The starting design was an antibody Fv, modelled against a short stretch near the N-terminus of the DNA-binding protein HB1. The structures and binding outcomes described here were all computed, not measured.

Target sequence: MAKNRTELVAEVAEKSGKSQATVNAVLDAVFQAFETSVSKGEKITIPGWLAIERTDRAARTGRNPQTGETIQIPAGHGVKLTAGSKLKAAVATKKKATKATSKKKK

Starting design: VH: QITLKESGPTLVKPTQTLTLTCTVSGFSVSDYAVNWIRQPPGKALEWLGVINFLSEQDYNAAFMSRLTITKDNSKNQVVLTMNNMDPVDTATYYCARFGGSSGGGAFAYWGQGTLVTVSS VL: DIQMTQSPSSLSASVGDRVTITCKASQDIRKMLAWYQQKPGKAPKLLIYDASNRATGVPDRFSGSGYGTDFTFTISSLQPEDIATYFCQQNYDDSRTFGQGTKLEIK

The two are predicted to dock like this:
Amino acid sequence: MAKNRTELVAEVAEKSGKSQATVNAVLDAVFQAFETSVSKGEKITIPGWLAIERTDRAARTGRNPQTGETIQIPAGHGVKLTAGSKLKAAVATKKKATKATSKKKK
Amino acid sequence: QITLKESGPTLVKPTQTLTLTCTVSGFSVSDYAVNWIRQPPGKALEWLGVINFLSEQDYNAAFMSRLTITKDNSKNQVVLTMNNMDPVDTATYYCARFGGSSGGGAFAYWGQGTLVTVSS
Amino acid sequence: DIQMTQSPSSLSASVGDRVTITCKASQDIRKMLAWYQQKPGKAPKLLIYDASNRATGVPDRFSGSGYGTDFTFTISSLQPEDIATYFCQQNYDDSRTFGQGTKLEIK
Repeated sequence: MAKNRTELVAEVAEKSGKSQATVNAVLDAVFQAFETSVSKGEKITIPGWLAIERTDRAARTGRNPQTGETIQIPAGHGVKLTAGSKLKAAVATKKKATKATSKKKK
Repeated sequence: QITLKESGPTLVKPTQTLTLTCTVSGFSVSDYAVNWIRQPPGKALEWLGVINFLSEQDYNAAFMSRLTITKDNSKNQVVLTMNNMDPVDTATYYCARFGGSSGGGAFAYWGQGTLVTVSS
Repeated sequence: DIQMTQSPSSLSASVGDRVTITCKASQDIRKMLAWYQQKPGKAPKLLIYDASNRATGVPDRFSGSGYGTDFTFTISSLQPEDIATYFCQQNYDDSRTFGQGTKLEIK
């Protein structure tokens, strides 16, 4: 079951006690800040929650699967999101789960 | 099931302080905001204020000088304190919660209300 | 604060009639309007949220429409148990203002 933005905004309003209009405006500002920082190559880290950063890929060569010819793959950029410790803990097993049950295995 | 219930005095003298408690079940006040709303007899509902999951408050500007909303997460209770009561503050007082995805930003869950009369 | 003005303030209708109540906001609130039913001595009951969505368990005869500043609440075929006061509420901004209500009676 997936939650869309409207549903997320309603839930955030419900938790925060702010109007949906306020929540939408703040959320837009957050995404705009992410976009600006990522485009400049600046990393944003929200401790416990997430980090977002631009990644860089060097130019490289590859192979055309149709022709077998070597092709040039140009340099590029990507975007990487990394989960923080609070999110990782949220998907861990029950509180009785020890390092033996929930450890690294996953 | 989600429930809210208001408790406290039903009669208060002018200038006294009103204290009402909202006891909730079916959800935790550490996860959801709880609102206070009142209704003077025969008049429109008035939103008073809210305390959110982080214990931050927001108040209706018309009442903010007299209102304090606090909560106790371990008891699942929200407390309204309203100073300097006046006969015009006679109303039924409700605590309420938003419905979230089942109610948008509307109040889907209400307590039964408690009538508070302010008179000498 | 965003003011919510309902009309009429009261009305009388017969069982089976179509009843319409309007609510006007003093500024654009998009679809962020709710309608409540309140019977004497009871807490309000949410009927419609986001202008047109029926809350769980609300009969089909209740409906709502509108966007922006002008909103309509309709009971398609009035029933005896629909005697109540009905009011709108905007939840667009933090002031969360309520309309003054419309008292509905059966002739």

Numbering runs sequentially along each chain, and binder residues are marked VH or VL. The Fv sat over the end of one target helix (E14 to S16), a short loop (G17 to S19) and the start of the next helix (Q20 and A21).

The backbones of VH D31, A33, F53 and G100 hydrogen-bonded to target E14 or K15. Target E14 also formed a salt bridge with VH R97 and lay against VH Y32 and F98, while VH N52 bonded to the backbone of target S16. Further along, VL R96 bonded to target G17, VL Y92 and D94 bonded to target S19, and VL M32 rested against target Q20.

## Variant 1: VH D58F

VH D58F was predicted to be indistinguishable from the starting design, which served as the first reference. The aspartate had only grazed target K18, whereas the phenylalanine lay against it. The added contact brought no evident benefit, and the replacement was not kept.

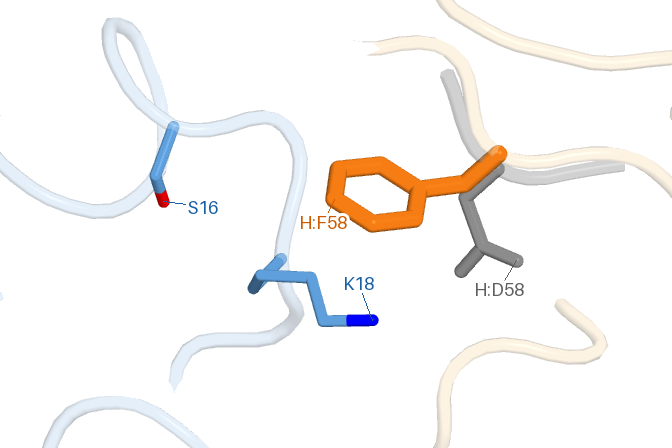
VH D58F near target S16 and K18, with the old side chain gray, the new one orange and target residues blue. In every panel, a dashed line is a polar contact in that particular model; a bond that most other predictions lack is treated as absent in the text.

## Variant 2: VH D58Y

The VH D58Y variant showed essentially unchanged predicted binding. Tyrosine also settled against target K18, while VH F98 gained contact with target G17 and VL D94 formed a salt bridge with target K18. These additions did not translate into an advantage, and the reference stood.

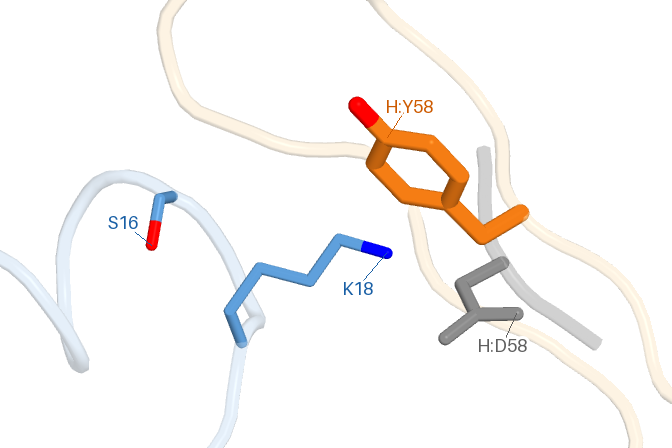
VH D58Y near target S16 and K18.

## Variant 3: VH A33D and VL D94H

With VH A33D and VL D94H, computed affinity decreased sharply. The alanine had shared a backbone hydrogen bond with target E14, and VL D94 had bonded to target S19. The variant could not be placed reliably and was dropped. A new carboxylate near target E14 may have been unfavorable, but the two replacements were not separated.

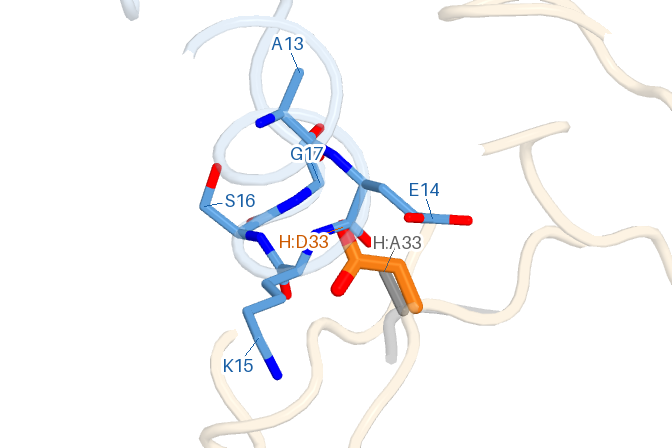
VH A33D, laid onto the reference pose, with target A13 to G17.

## Variant 4: VH F98R and VL D94R

Together, VH F98R and VL D94R were a predicted loss for binding. Arginines took the place of a ring that had touched target E14 and a carboxylate that had bonded to target S19. No dependable pose emerged to show which mattered, and neither was kept.

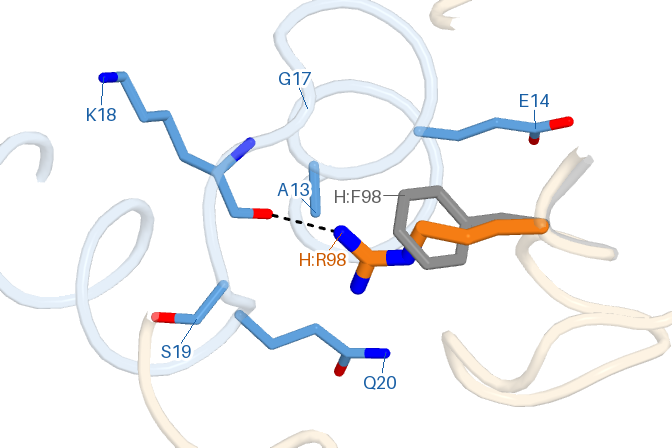
VH F98R with target A13, E14 and G17 to Q20.

## Variant 5: VH Y32F and VH G105N

VH Y32F with VH G105N made modelled binding no different. Phenylalanine preserved the contact with target E14, suggesting that the tyrosine hydroxyl was dispensable. The asparagine reached target Q20, which glycine had scarcely met, and VH F98 gained contact with target G17. The reference was retained.

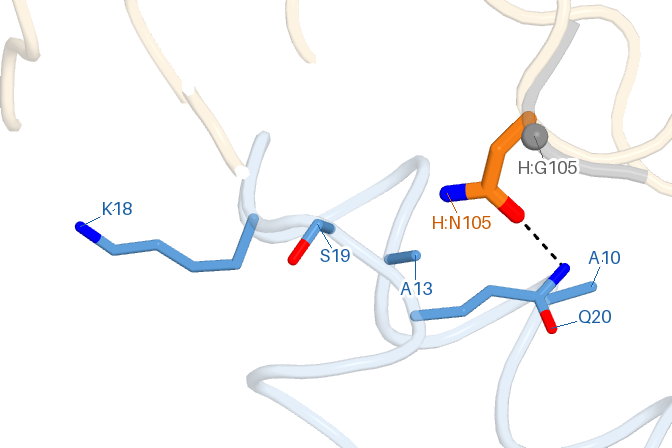
VH G105N with target A10, A13 and K18 to Q20.

## Variant 6: VH G105H and VL M32H

The computed effect of VH G105H with VL M32H was to leave target engagement comparable to the reference. The VH histidine came to rest on target Q20, while the VL histidine largely gave up methionine's contact with it. One change may have offset the other, and neither was adopted.

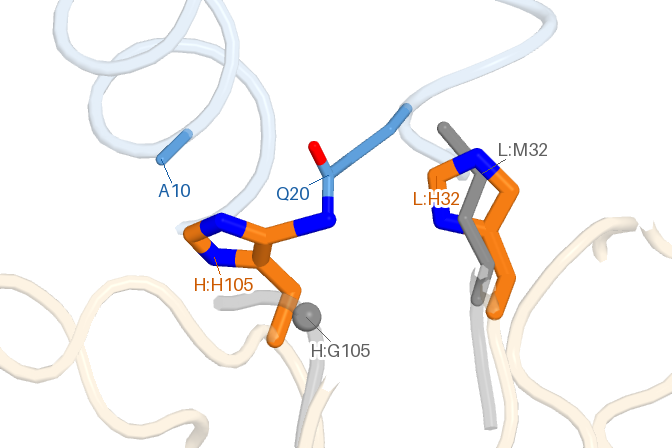
VH G105H and VL M32H with target A10 and Q20.

## Variant 7: VL M32E and VL N91L

VL M32E with VL N91L was predicted to bind more tightly than the reference. Glutamate turned a packing contact with target Q20 into a hydrogen bond, a plausible match for a polar amide. The leucine, like the asparagine before it, only brushed target S19 and Q20.

Elsewhere, VH F98 gained contact with target A13 and G17, and VL D94 lost a hydrogen bond to target S19. Neither replacement could be credited alone, and both passed into the new reference.

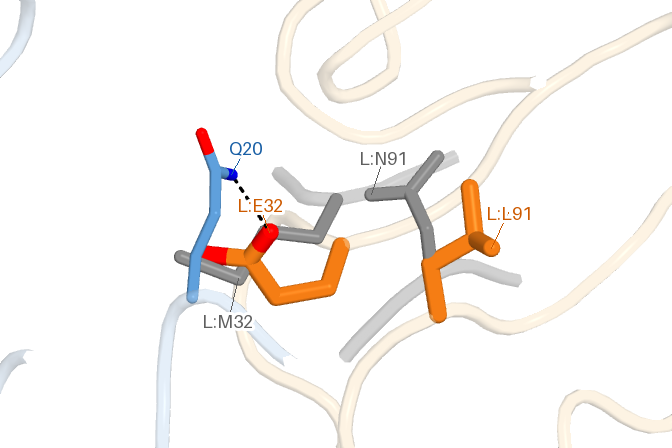
VL M32E and VL N91L with target Q20.

## Variant 8: VH A33N

The VH A33N variant showed greatly reduced predicted binding and was discarded. Alanine had bonded backbone to backbone with target E14, but with asparagine no reliable pose was found. Such a close approach of two main chains probably left little room for a larger side chain.

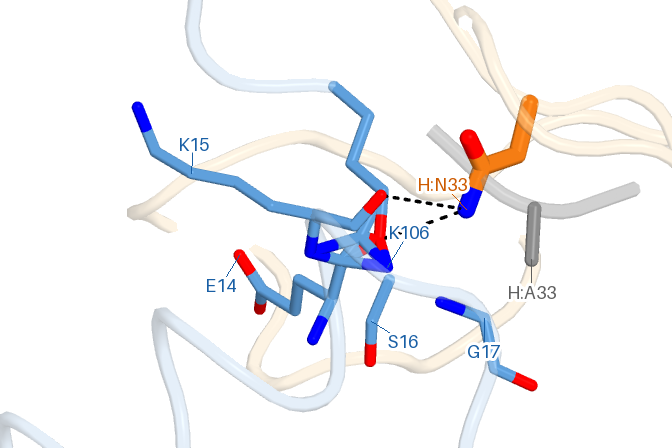
VH A33N with target E14 to G17 and K106.

## Variant 9: VH D31E

The VH D31E variant's computed affinity was maintained. Both residues bonded to target K15 through their own backbone, which probably explained why a longer side chain mattered little. Aspartate stayed in the reference.

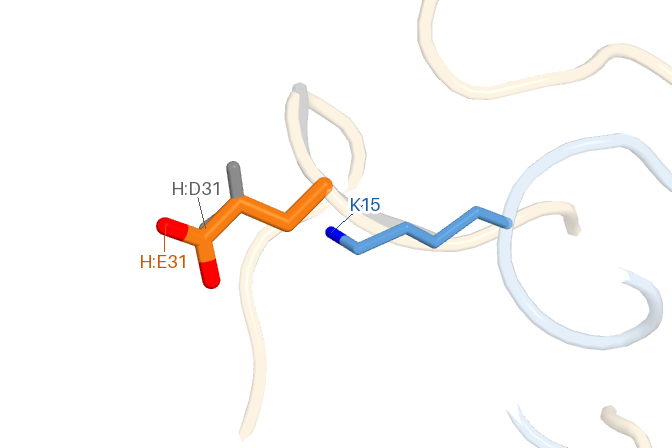
VH D31E with target K15.

## Variant 10: VH F53L and VH F98P

VH F53L with VH F98P was a loss for modelled binding. Leucine kept the backbone bond and packing with target K15 but no longer covered target S16. Proline touched only target E14, where phenylalanine had also reached target A13 and G17. The smaller contact surface was a plausible cause, and the pair was set aside.

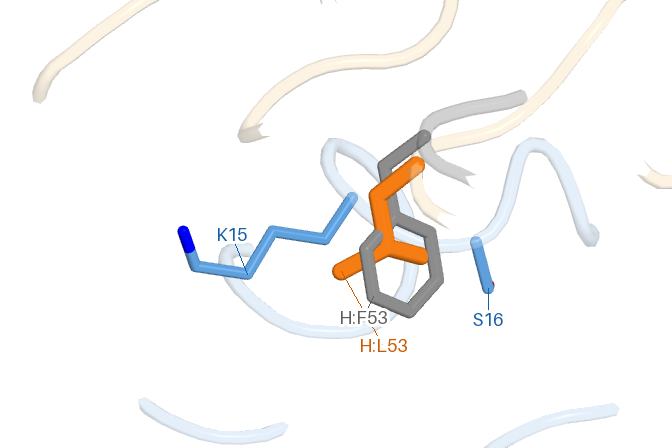
VH F53L with target K15 and S16.

## Variant 11: VH F53L and VH G100L

VH F53L with VH G100L made predicted binding weaker. VH L53 again lost contact with target S16. VH G100 had only marginal contacts in this reference, whereas its replacement lay against target E11 and E14 and made a backbone bond to the latter.

VH Y32 also gained contact with target K15, but VL E32 lost its hydrogen bond to target Q20. The added bulk may have shifted the fit at the expense of VL. The reference stood.

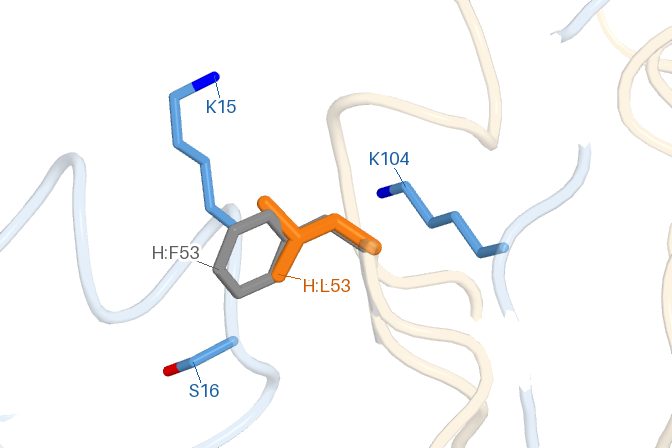
VH F53L, with the reference binder laid onto the variant's pose, near target K15, S16 and K104.

## Variant 12: VH Y32L

VH Y32L improved computed target engagement relative to the reference. Tyrosine had rested on target E14 alone, while leucine touched both target E14 and K15. Its branched side chain may have fitted better against the hydrocarbon stems of these charged residues. This variant became the reference.

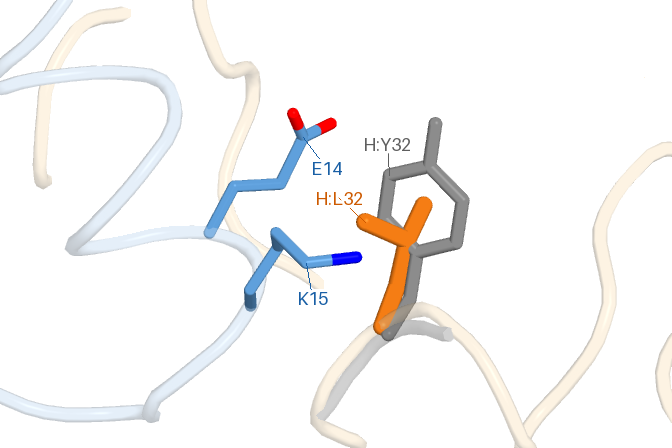
VH Y32L with target E14 and K15.

## Variant 13: VH N52D and VH D58F

VH N52D with VH D58F was predicted to bind more loosely than the reference. VH D52 still touched target S16 but lost the hydrogen bond to its backbone, probably because aspartate lacks the amide donor. VH D58 had by now formed a salt bridge with target K18, which phenylalanine hardly reached. Either loss could have contributed, and the pair was not kept.

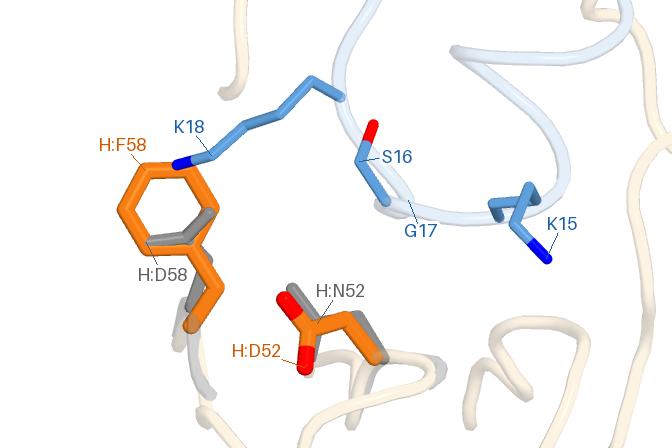
VH N52D and VH D58F with target K15 to K18.

## Variant 14: VH A33L and VL E32G

The variant carrying VH A33L and VL E32G showed much reduced predicted binding and was dropped. The old residues had hydrogen-bonded to target E14 and Q20 respectively, and the new ones could not be located with confidence. Crowding at VH position 33 would fit all three replacements tried there, although removing the VL glutamate may have added to the loss.

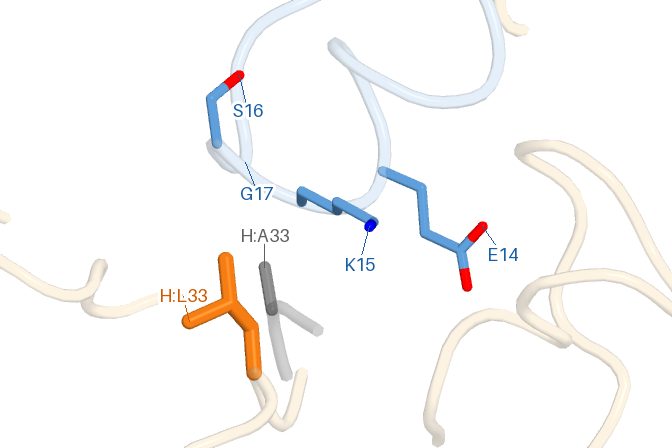
VH A33L with target E14 to G17.

## Variant 15: VH R97K and VH F107I

With VH R97K and VH F107I, computed affinity increased. Lysine preserved the salt bridge to target E14, and neither residue at VH position 107 made steady target contact. VH V50 gained contact with target G17 and VH S101 with target E7, while VH F98 lost target A13.

The direct contacts did not explain the gain, which may have come from a resettling of the binder's loops. Both replacements entered the reference.

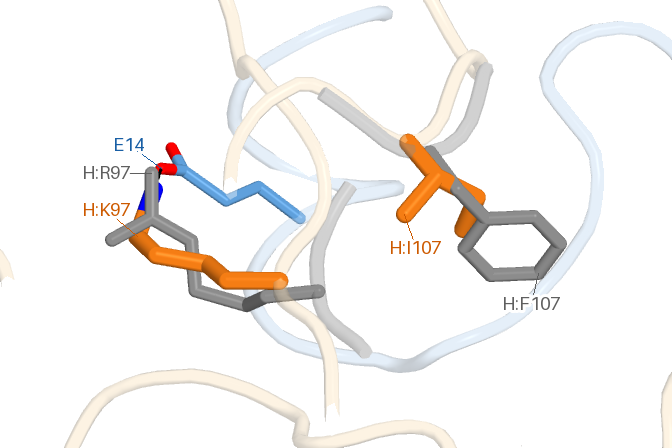
VH R97K and VH F107I with target E14.

## Variant 16: VH F53L

VH F53L alone was predicted to be binding-neutral and was not adopted. Leucine kept its contacts with target K15 and lost target S16, while VH D31 lost its backbone bond to target K15. This tolerance suggested that VH F98P and G100L had driven the earlier paired losses, although the reference had changed since then.

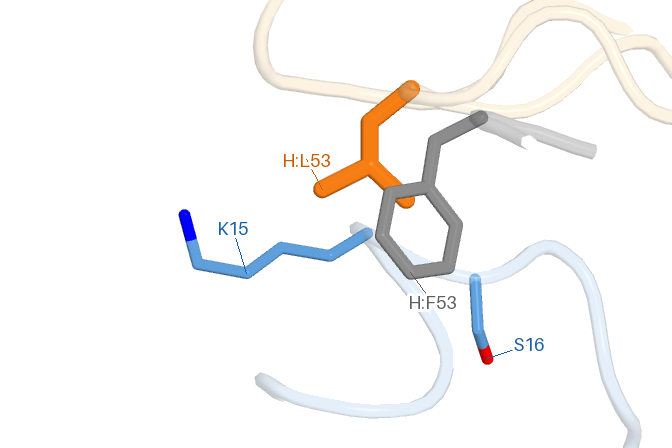
VH F53L beside target K15 and S16.

## The final design and the target's preferences

Variant 15 was the best design overall, carrying VH Y32L, R97K and F107I with VL M32E and N91L. Its predicted binding was far better than that of the starting design, and its interface was modelled with moderate confidence.

Final design: VH: QITLKESGPTLVKPTQTLTLTCTVSGFSVSDLAVNWIRQPPGKALEWLGVINFLSEQDYNAAFMSRLTITKDNSKNQVVLTMNNMDPVDTATYYCAKFGGSSGGGAIAYWGQGTLVTVSS VL: DIQMTQSPSSLSASVGDRVTITCKASQDIRKELAWYQQKPGKAPKLLIYDASNRATGVPDRFSGSGYGTDFTFTISSLQPEDIATYFCQQLYDDSRTFGQGTKLEIK

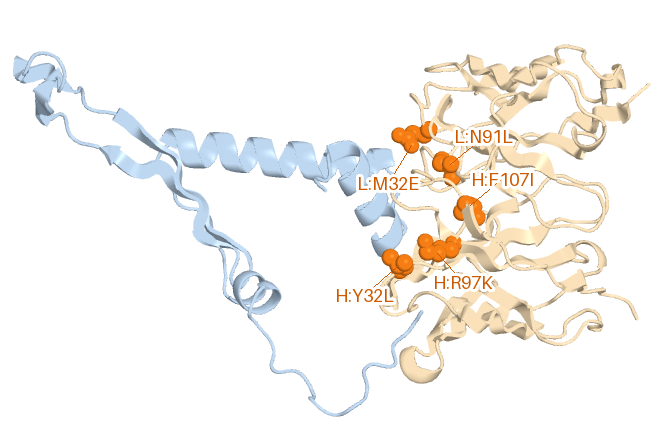
The final complex, with the target pale blue, the binder pale orange and side chains that differ from the start as orange spheres.

The predictions favored a close backbone fit to target E14 and K15 through VH positions 31, 33 and 53. Alanine was preferred at VH 33, whereas VH 31 tolerated glutamate and VH 53 leucine. Around target E14, the favored arrangement was leucine at VH 32, a positive charge at VH 97 (lysine, alongside isoleucine at VH 107) and phenylalanine at VH 98.

Along the rest of the site, the predictions favored mostly polar partners: an amide at VH 52 for the backbone of target S16, a carboxylate at VH 58 for target K18, and carboxylates at VL 32 and 50 for target Q20. Support for these came from paired replacements or modelled contacts alone. VL R96 and Y92 held the target loop at both start and finish but were never varied.

The clearest thing to avoid was a larger side chain at VH 33. Pairs that removed the VH F98 ring, enlarged VH G100, replaced VL D94 or made VH N52 acidic were also disfavored. Extra packing against target K18 or Q20 brought no predicted gain in the variants that introduced it.